# A nanobody against a DUF4325 domain

The target, a DUF4325 domain-containing protein from Hydrogenothermaceae: MVVIKVKEIFNQDMLGSRENGLILRQKVEEELSRSSIVVIDFEGIDLTTQGFVDEFIGVLIREKGLDFVREHIKIKNASDFVKLIIQLVISYSKKAA

The starting binder, a 122-residue nanobody: QVQLQESGGGLVQAGGSLRLSCAVSGSISSINDLGWYRQAPGKQREFVASIFIGGITFYRDSVKGRFTISRDNAKNTVYLQMNSLKPEDTAVYYCNAEDLSGVFDGKYYEYWGQGTQVTVSS

Co-folded model of the target and the binder:
Amino acid sequence: MVVIKVKEIFNQDMLGSRENGLILRQKVEEELSRSSIVVIDFEGIDLTTQGFVDEFIGVLIREKGLDFVREHIKIKNASDFVKLIIQLVISYSKKAA
Amino acid sequence: QVQLQESGGGLVQAGGSLRLSCAVSGSISSINDLGWYRQAPGKQREFVASIFIGGITFYRDSVKGRFTISRDNAKNTVYLQMNSLKPEDTAVYYCNAEDLSGVFDGKYYEYWGQGTQVTVSS
């Protein structure tokens, strides 16, 4: 089990852009080559954009399926706003399959 | 838990309209995604339309412009207004409710109604 602290990667209170989403996704994919479970810790992150979340997790759901993502990825300490954006992205990404 | 009861299905001629209803009851405070799926004989169940918390809607491409999903929060009821119906829309329509907050905590829950038949004759 590996923990990625998002605040330590970006050092920002608000995360936007697909470029930053890609950076997080690549870090997650790298850690999944070494561990069966990656925990993503959003402590200190107040807000995200839909584009950031889509590139980070939406792409994984569409490419690998929701079951893979549920099995290997855990999310902790997300604010209510960040949780809502993640849930929206899950909603439309799982329906694309 | 959560209980879903569909109604409003039936037989209609092509070009006609139907309104499906889904009454949602039980422990509904965590439900954040409501929608409709359909399954024709010999085919896999397919997504039709959904309404996410806050009113954001999604539609299958083949029904866009013809179908409208809506929610009446006072009645805890989800509607699917189906206009310009085609024989290809013939299927059993299922109401679906999901708690997407638990996807990453292993507590993901989805609930299904028993379905209502829609038959569109030419």

Numbering runs sequentially along each chain, without an antibody scheme. All structures and binding changes described here are predictions, not measurements.

The site centres on a target helix running through K83 to K95. The binder's F52, I56 and F58 in CDR2 cover its L84, L88 and Y92, while the binder's D33 and E98 pair with its K95 and K94. Further along CDR3, V103 and F104 reach a largely hydrophobic patch between that helix, a second helix carrying R70, and the strand containing I75.

## The main helix and its lysines

The first mutant changes F to M at position 52 and L to Q at position 100, and comes out far behind in the prediction. In the starting design, the binder's F52 lies across the target's L84, Q87, L88 and S91, and L100 meets Q87 and S91. The mutant cannot be placed reliably. Losing a flat ring or making a nonpolar contact polar could each be responsible.

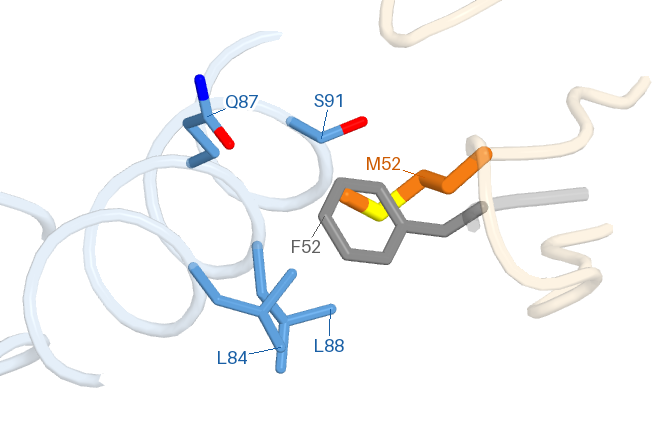
F to M at position 52 near the target's L84, Q87, L88 and S91, with the old side chain gray, the new one orange and target residues blue. Here and below, any dashes link polar atoms that lie close in one sampled model; the description keeps to bonds found in a majority of the models.

With S to Q at position 50 and E to N at position 98, predicted binding is essentially unchanged. The binder's Q50 still touches the target's K95, but its hydrogen bond moves from K95 to S91. N98 rests against K94 without the former salt bridge, and the binder's D33 loses its bridge to K95. A new hydrogen bond from the binder's G106 backbone to R70 may help compensate. The starting design remains the best design so far.

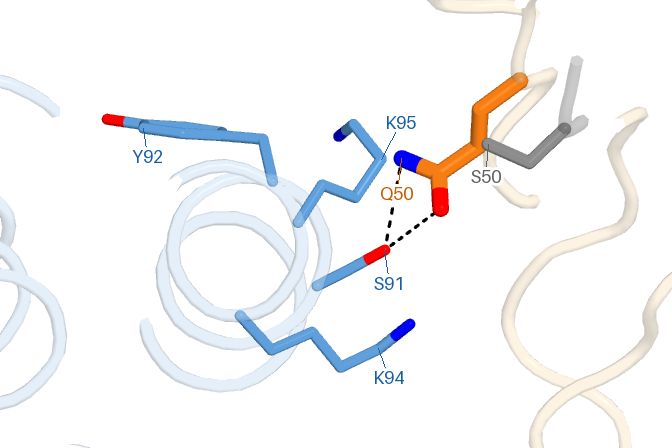
S to Q at position 50, beside the target's S91, Y92, K94 and K95.

Changing E to Q at position 98 and V to D at position 103 is predicted to weaken binding sharply, and leaves no dependable model of the complex. The binder's E98 pairs with the target's K94, and V103 touches R70 and I90. Since the previous mutant tolerates a neutral residue at 98, suspicion falls on the charge placed beside I90, though it is not tested alone.

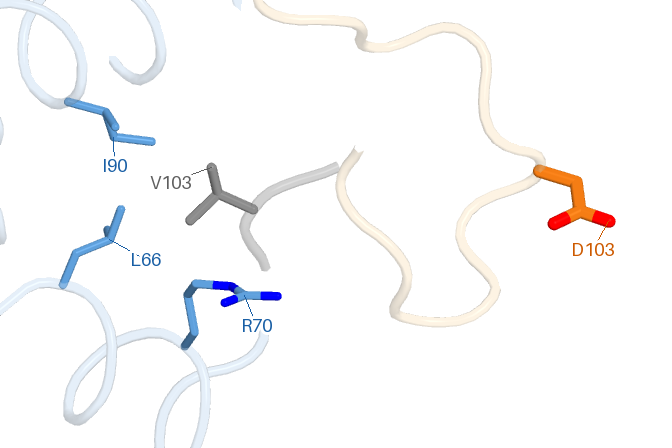
V to D at position 103, overlaid on the earlier pose with the target's L66, R70 and I90.

For D to Y at position 33 together with V to W at position 103, the predicted effect is strongly negative. Large rings replace the binder's D33, which bonds to the target's S91 and K95, and the compact V103 beside I90. Crowding is plausible, but there is no trustworthy pose to show it.

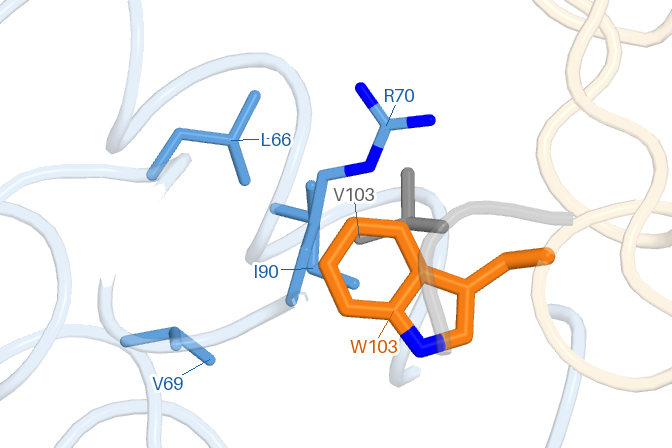
V to W at position 103, near the target's L66, V69, R70 and I90.

## The hydrophobic patch and the CDR2 face

The next mutant changes F to H at position 58 and F to L at position 104, and comes out ahead in the prediction. The binder's H58 keeps contact with the target's Y92 but gives up L88. L104 retains the target's I57, V69, I75 and I90, leaves I73, K74 and I86, and picks up R70. The binder's V103 backbone now hydrogen-bonds to R70, while Y108 loses touch with it. A smaller hydrophobic residue may let the loop settle differently, but neither mutation can be credited alone. Both carry forward in the best design so far.

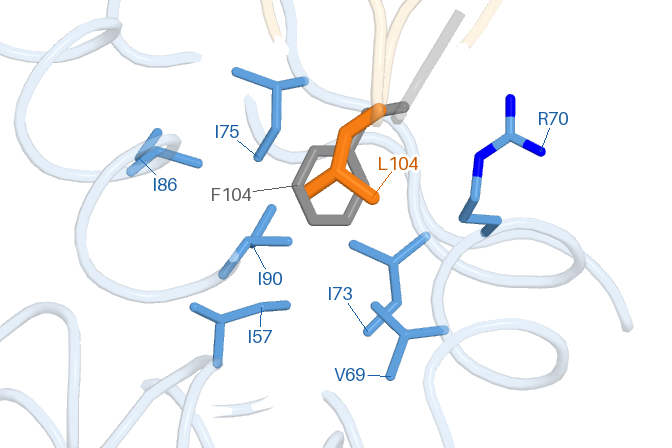
F to L at position 104, among the target's I57, V69, R70, I73, I75, I86 and I90.

L to R at position 104 is predicted to weaken binding greatly, and no convincing complex emerges. The binder's L104 sits among the target's I57, V69, I75 and I90. Burying a positive charge there, close to R70, is probably costly.

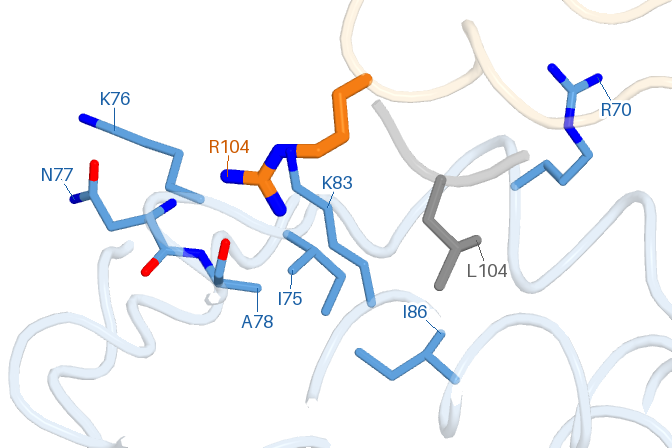
L to R at position 104, overlaid on the earlier pose near the target's R70, I75, K83 and I86.

I to E at position 56 also falls far behind in the prediction. The binder's E56 still touches the target's L88, but offers a charged group to a nonpolar surface. Elsewhere, the binder's E98 gains a salt bridge to K95, while V103 loses its hydrogen bond to R70 and L104 leaves V69 and R70. Even a small hydrophobic contact appears to matter.

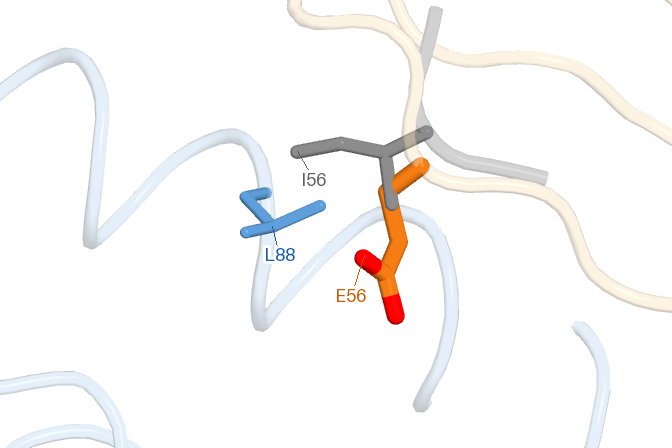
I to E at position 56, next to the target's L88.

The predicted effect of F to Y at position 52 with V to A at position 103 is heavily negative, with no reliable placement. Tyrosine adds a hydroxyl to the ring that covers the target's L84 and L88, and alanine trims a side chain that meets L66, R70 and I90. Either could spoil the fit.

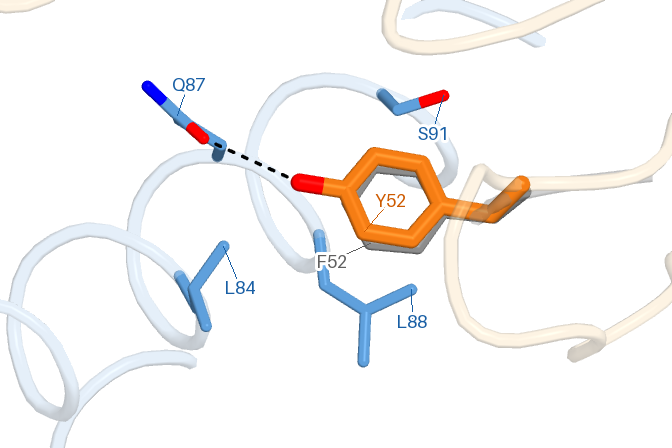
F to Y at position 52, with the target's L84, Q87, L88 and S91.

Combining S to Y at position 101 with L to F at position 104 puts the mutant far behind in the prediction. The binder's S101 only grazes the target's Q87, whereas Y101 leans on K83 and Q87. F104 regains I73 and I86 but leaves R70. Hydrogen bonds from the binder's N32 to Q87 and V103 to R70 disappear, so the added bulk may displace useful polar contacts.

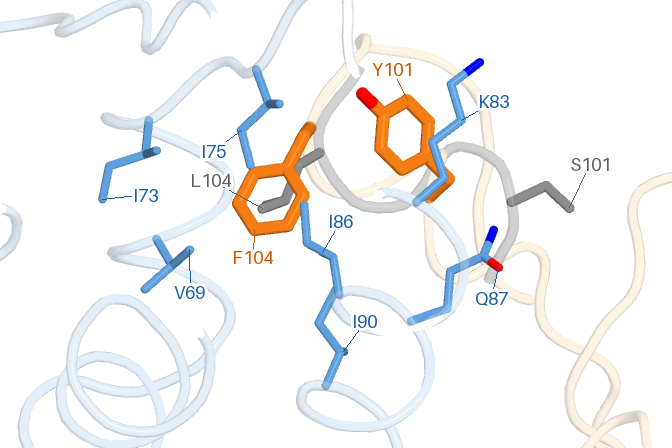
S to Y at position 101 and L to F at position 104, near the target's I75, K83, I86, Q87 and I90.

## Along the helix and around CDR3

S to G at position 50 with D to Q at position 105 is predicted to weaken binding severely. Glycine removes the binder's side-chain hydrogen bond to the target's K95, while the original D105 only brushes I75. The mutant's position is uncertain, and these modest contacts do not explain so large a loss.

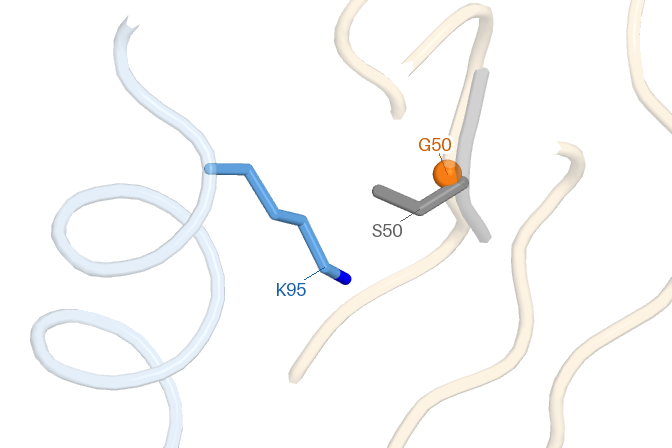
S to G at position 50, overlaid on the earlier pose beside the target's K95.

L to H at position 100 has a large negative predicted effect. Like leucine, the binder's H100 touches the target's Q87 and S91. However, V103 loses its hydrogen bond to R70 and L104 its contact there, although Y108 regains one. A rigid ring may shift the rest of CDR3.

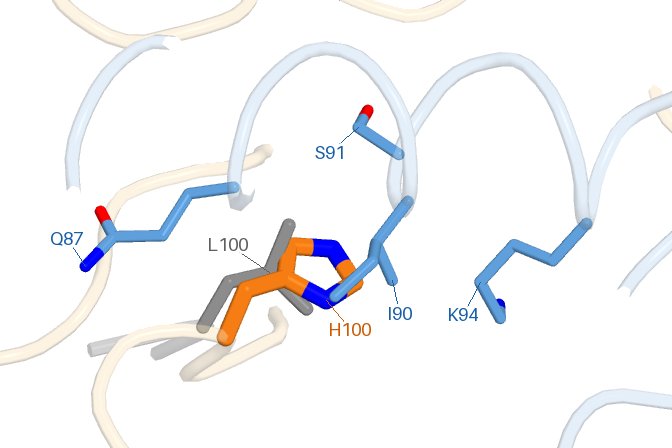
L to H at position 100, facing the target's Q87, I90, S91 and K94.

A mutant with F to M at position 52 and G to E at position 106 lands far behind in the prediction, without a credible pose. It removes the ring over the target's L84 and L88, and replaces the glycine whose backbone bonds to R70 in the best design so far. Glutamate might restrict the loop's shape, but the two effects cannot be separated.

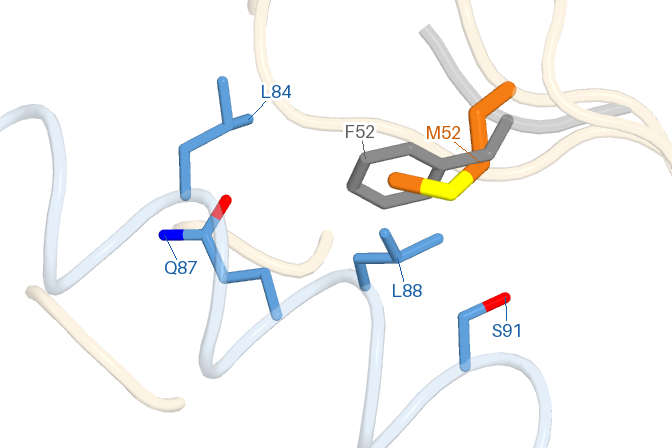
F to M at position 52, overlaid on the earlier pose with the target's L84, Q87, L88 and S91.

F to V at position 52 alone is predicted to weaken binding drastically, again leaving the complex unresolved. Valine is hydrophobic, but probably too short to span the target's L84, Q87, L88 and S91. This single mutation shows that the prediction depends on more than nonpolar character here.

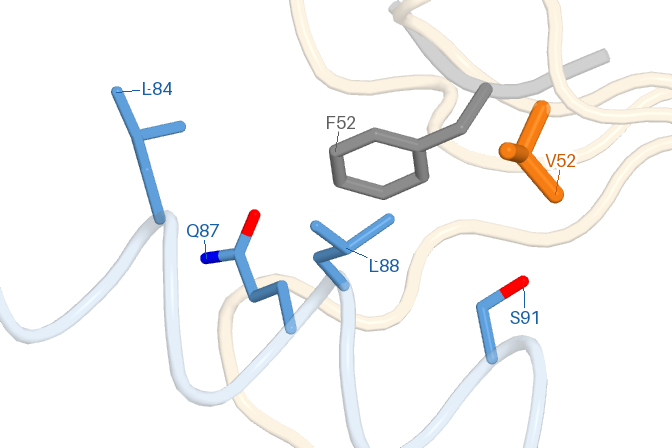
F to V at position 52, opposite the target's L84, Q87, L88 and S91.

With N to L at position 32 and L to I at position 104, the predicted effect is strongly negative and the binder has no settled placement. Its L32 cannot make asparagine's side-chain hydrogen bond to the target's Q87. I104 branches closer to the backbone than leucine and may fit the patch around I75 poorly. Either change could dominate.

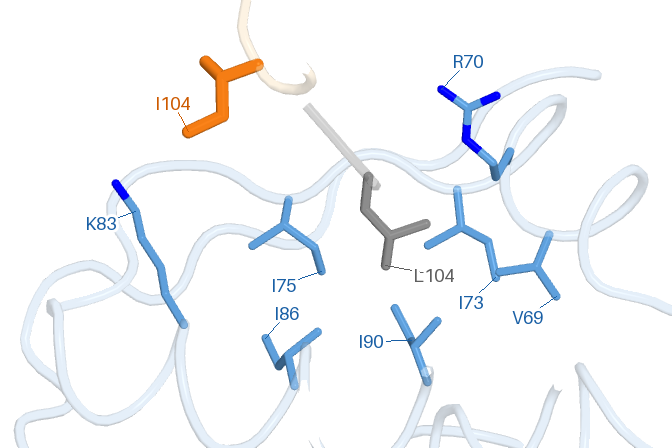
L to I at position 104, overlaid on the earlier pose near the target's V69, R70, I75 and I90.

L to F at position 100 comes out behind in the prediction, though less so than histidine. The binder's F100 keeps the target's Q87 and S91 and adds I90 and K94. Its D33 gains a salt bridge to K94, H58 moves from Y92 to K95, and Y108 meets R70. Meanwhile V103 loses both I90 and its hydrogen bond to R70, suggesting that the ring gains surface at its neighbour's expense.

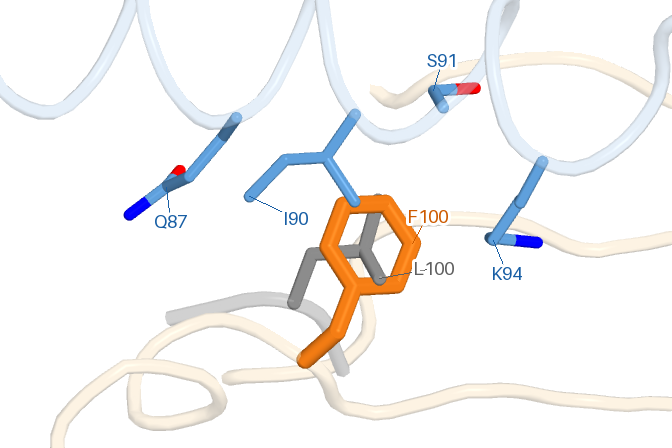
L to F at position 100, with the target's Q87, I90, S91 and K94.

Changing E to D at position 98 and G to P at position 106 is predicted to weaken binding greatly. Aspartate has less reach toward the target's K94, and proline constrains a backbone that bonds to R70. With no reliable structure, both explanations remain open.

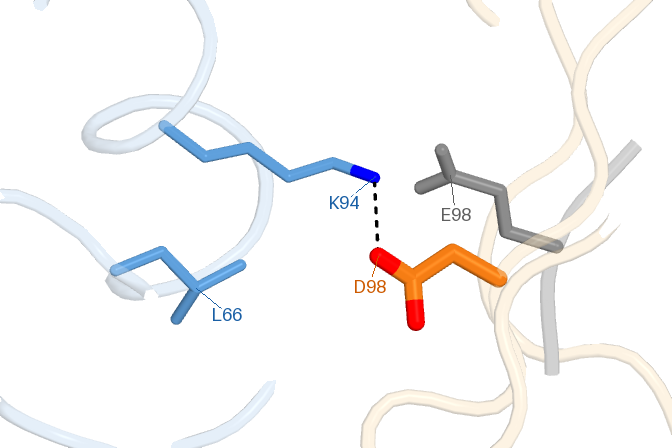
E to D at position 98, near the target's L66 and K94.

For L to A at position 104, the predicted effect is steeply negative, and no clear pose is found. A methyl group probably cannot fill the space that leucine occupies among the target's I57, V69, I75 and I90.

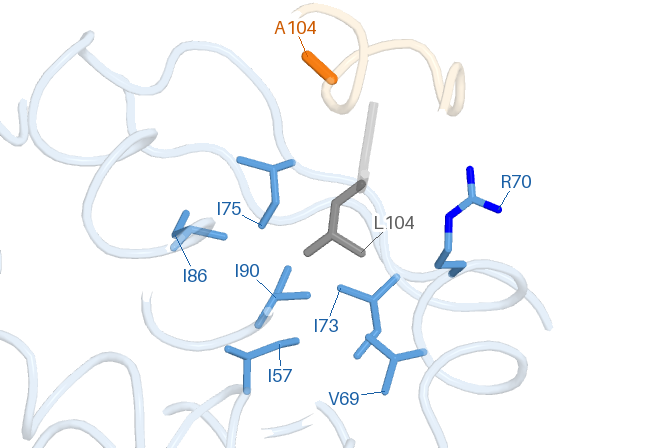
L to A at position 104, overlaid on the earlier pose among the target's I57, V69, I75 and I90.

## The polar network and the strand edge

D to T at position 33 is predicted to strengthen binding. The binder's T33 keeps the hydrogen bond to the target's S91 but gives up the salt bridge to K95. The binder's E98 switches from K94 to K95 and also bonds to S91, and the L100 backbone gains a hydrogen bond to Q87. The bonds from the binder's S50 to K95 and V103 to R70 are lost. Removing one acid may let the other take a better position. This mutant becomes the best design so far.

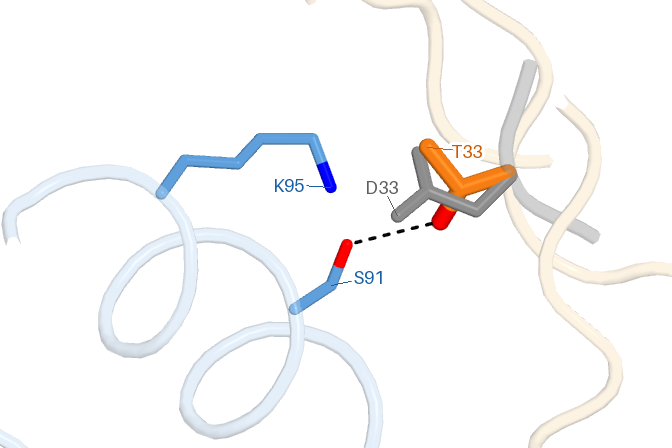
D to T at position 33, beside the target's S91 and K95.

L to G at position 104 comes out far behind in the prediction and cannot be positioned with confidence. In the T33 design, the binder's L104 touches the target's I75, K83 and I86 and forms a backbone-to-backbone hydrogen bond with I75. Glycine could still make that bond, so lost side-chain packing and added flexibility are likelier causes.

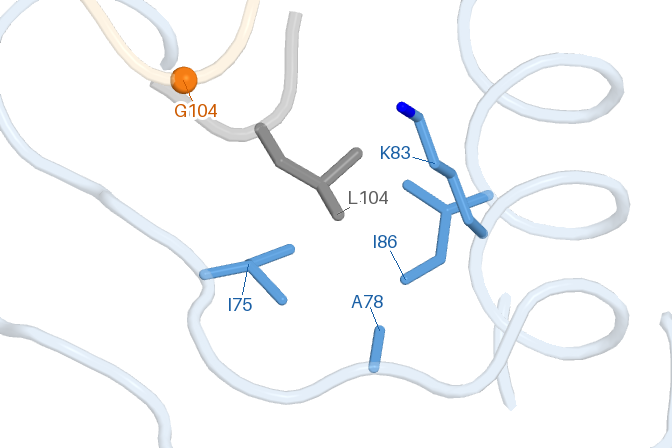
L to G at position 104, overlaid on the earlier pose with the target's I75, A78, K83 and I86.

## The whole interface

The best design overall carries D to T at position 33, F to H at position 58 and F to L at position 104: QVQLQESGGGLVQAGGSLRLSCAVSGSISSINTLGWYRQAPGKQREFVASIFIGGITHYRDSVKGRFTISRDNAKNTVYLQMNSLKPEDTAVYYCNAEDLSGVLDGKYYEYWGQGTQVTVSS

It comes out far ahead of the starting design in the prediction, although its modelled interface is only moderately certain.

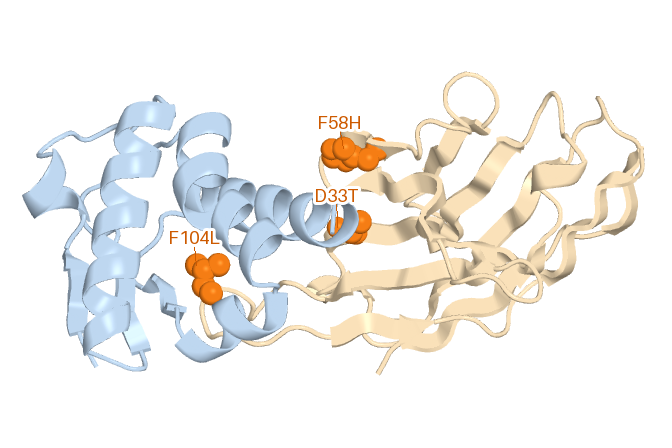
The final complex, with the target pale blue, the binder pale orange and the side chains that differ from the start as orange spheres.

Against this target, the predictions favor nonpolar cover over L84 and L88, supplied by the binder's F52 and I56, with H58 beside the target's Y92. In CDR3 they favor leucine at 100 over either ring tried, and leucine at 104 beside the target's I75. Valine at 103 and glycine at 106 are worth keeping, though neither is tested alone.

The target's Q87, S91, K94 and K95 suit well-placed polar partners: the binder's N32 for Q87, a small neutral T33 for S91, E98 for S91 and K95, and E110 for K94. The predictions argue against charges at binder positions 56 and 104, small side chains at 52 and 104, and extra bulk at 100 that disturbs the rest of the loop.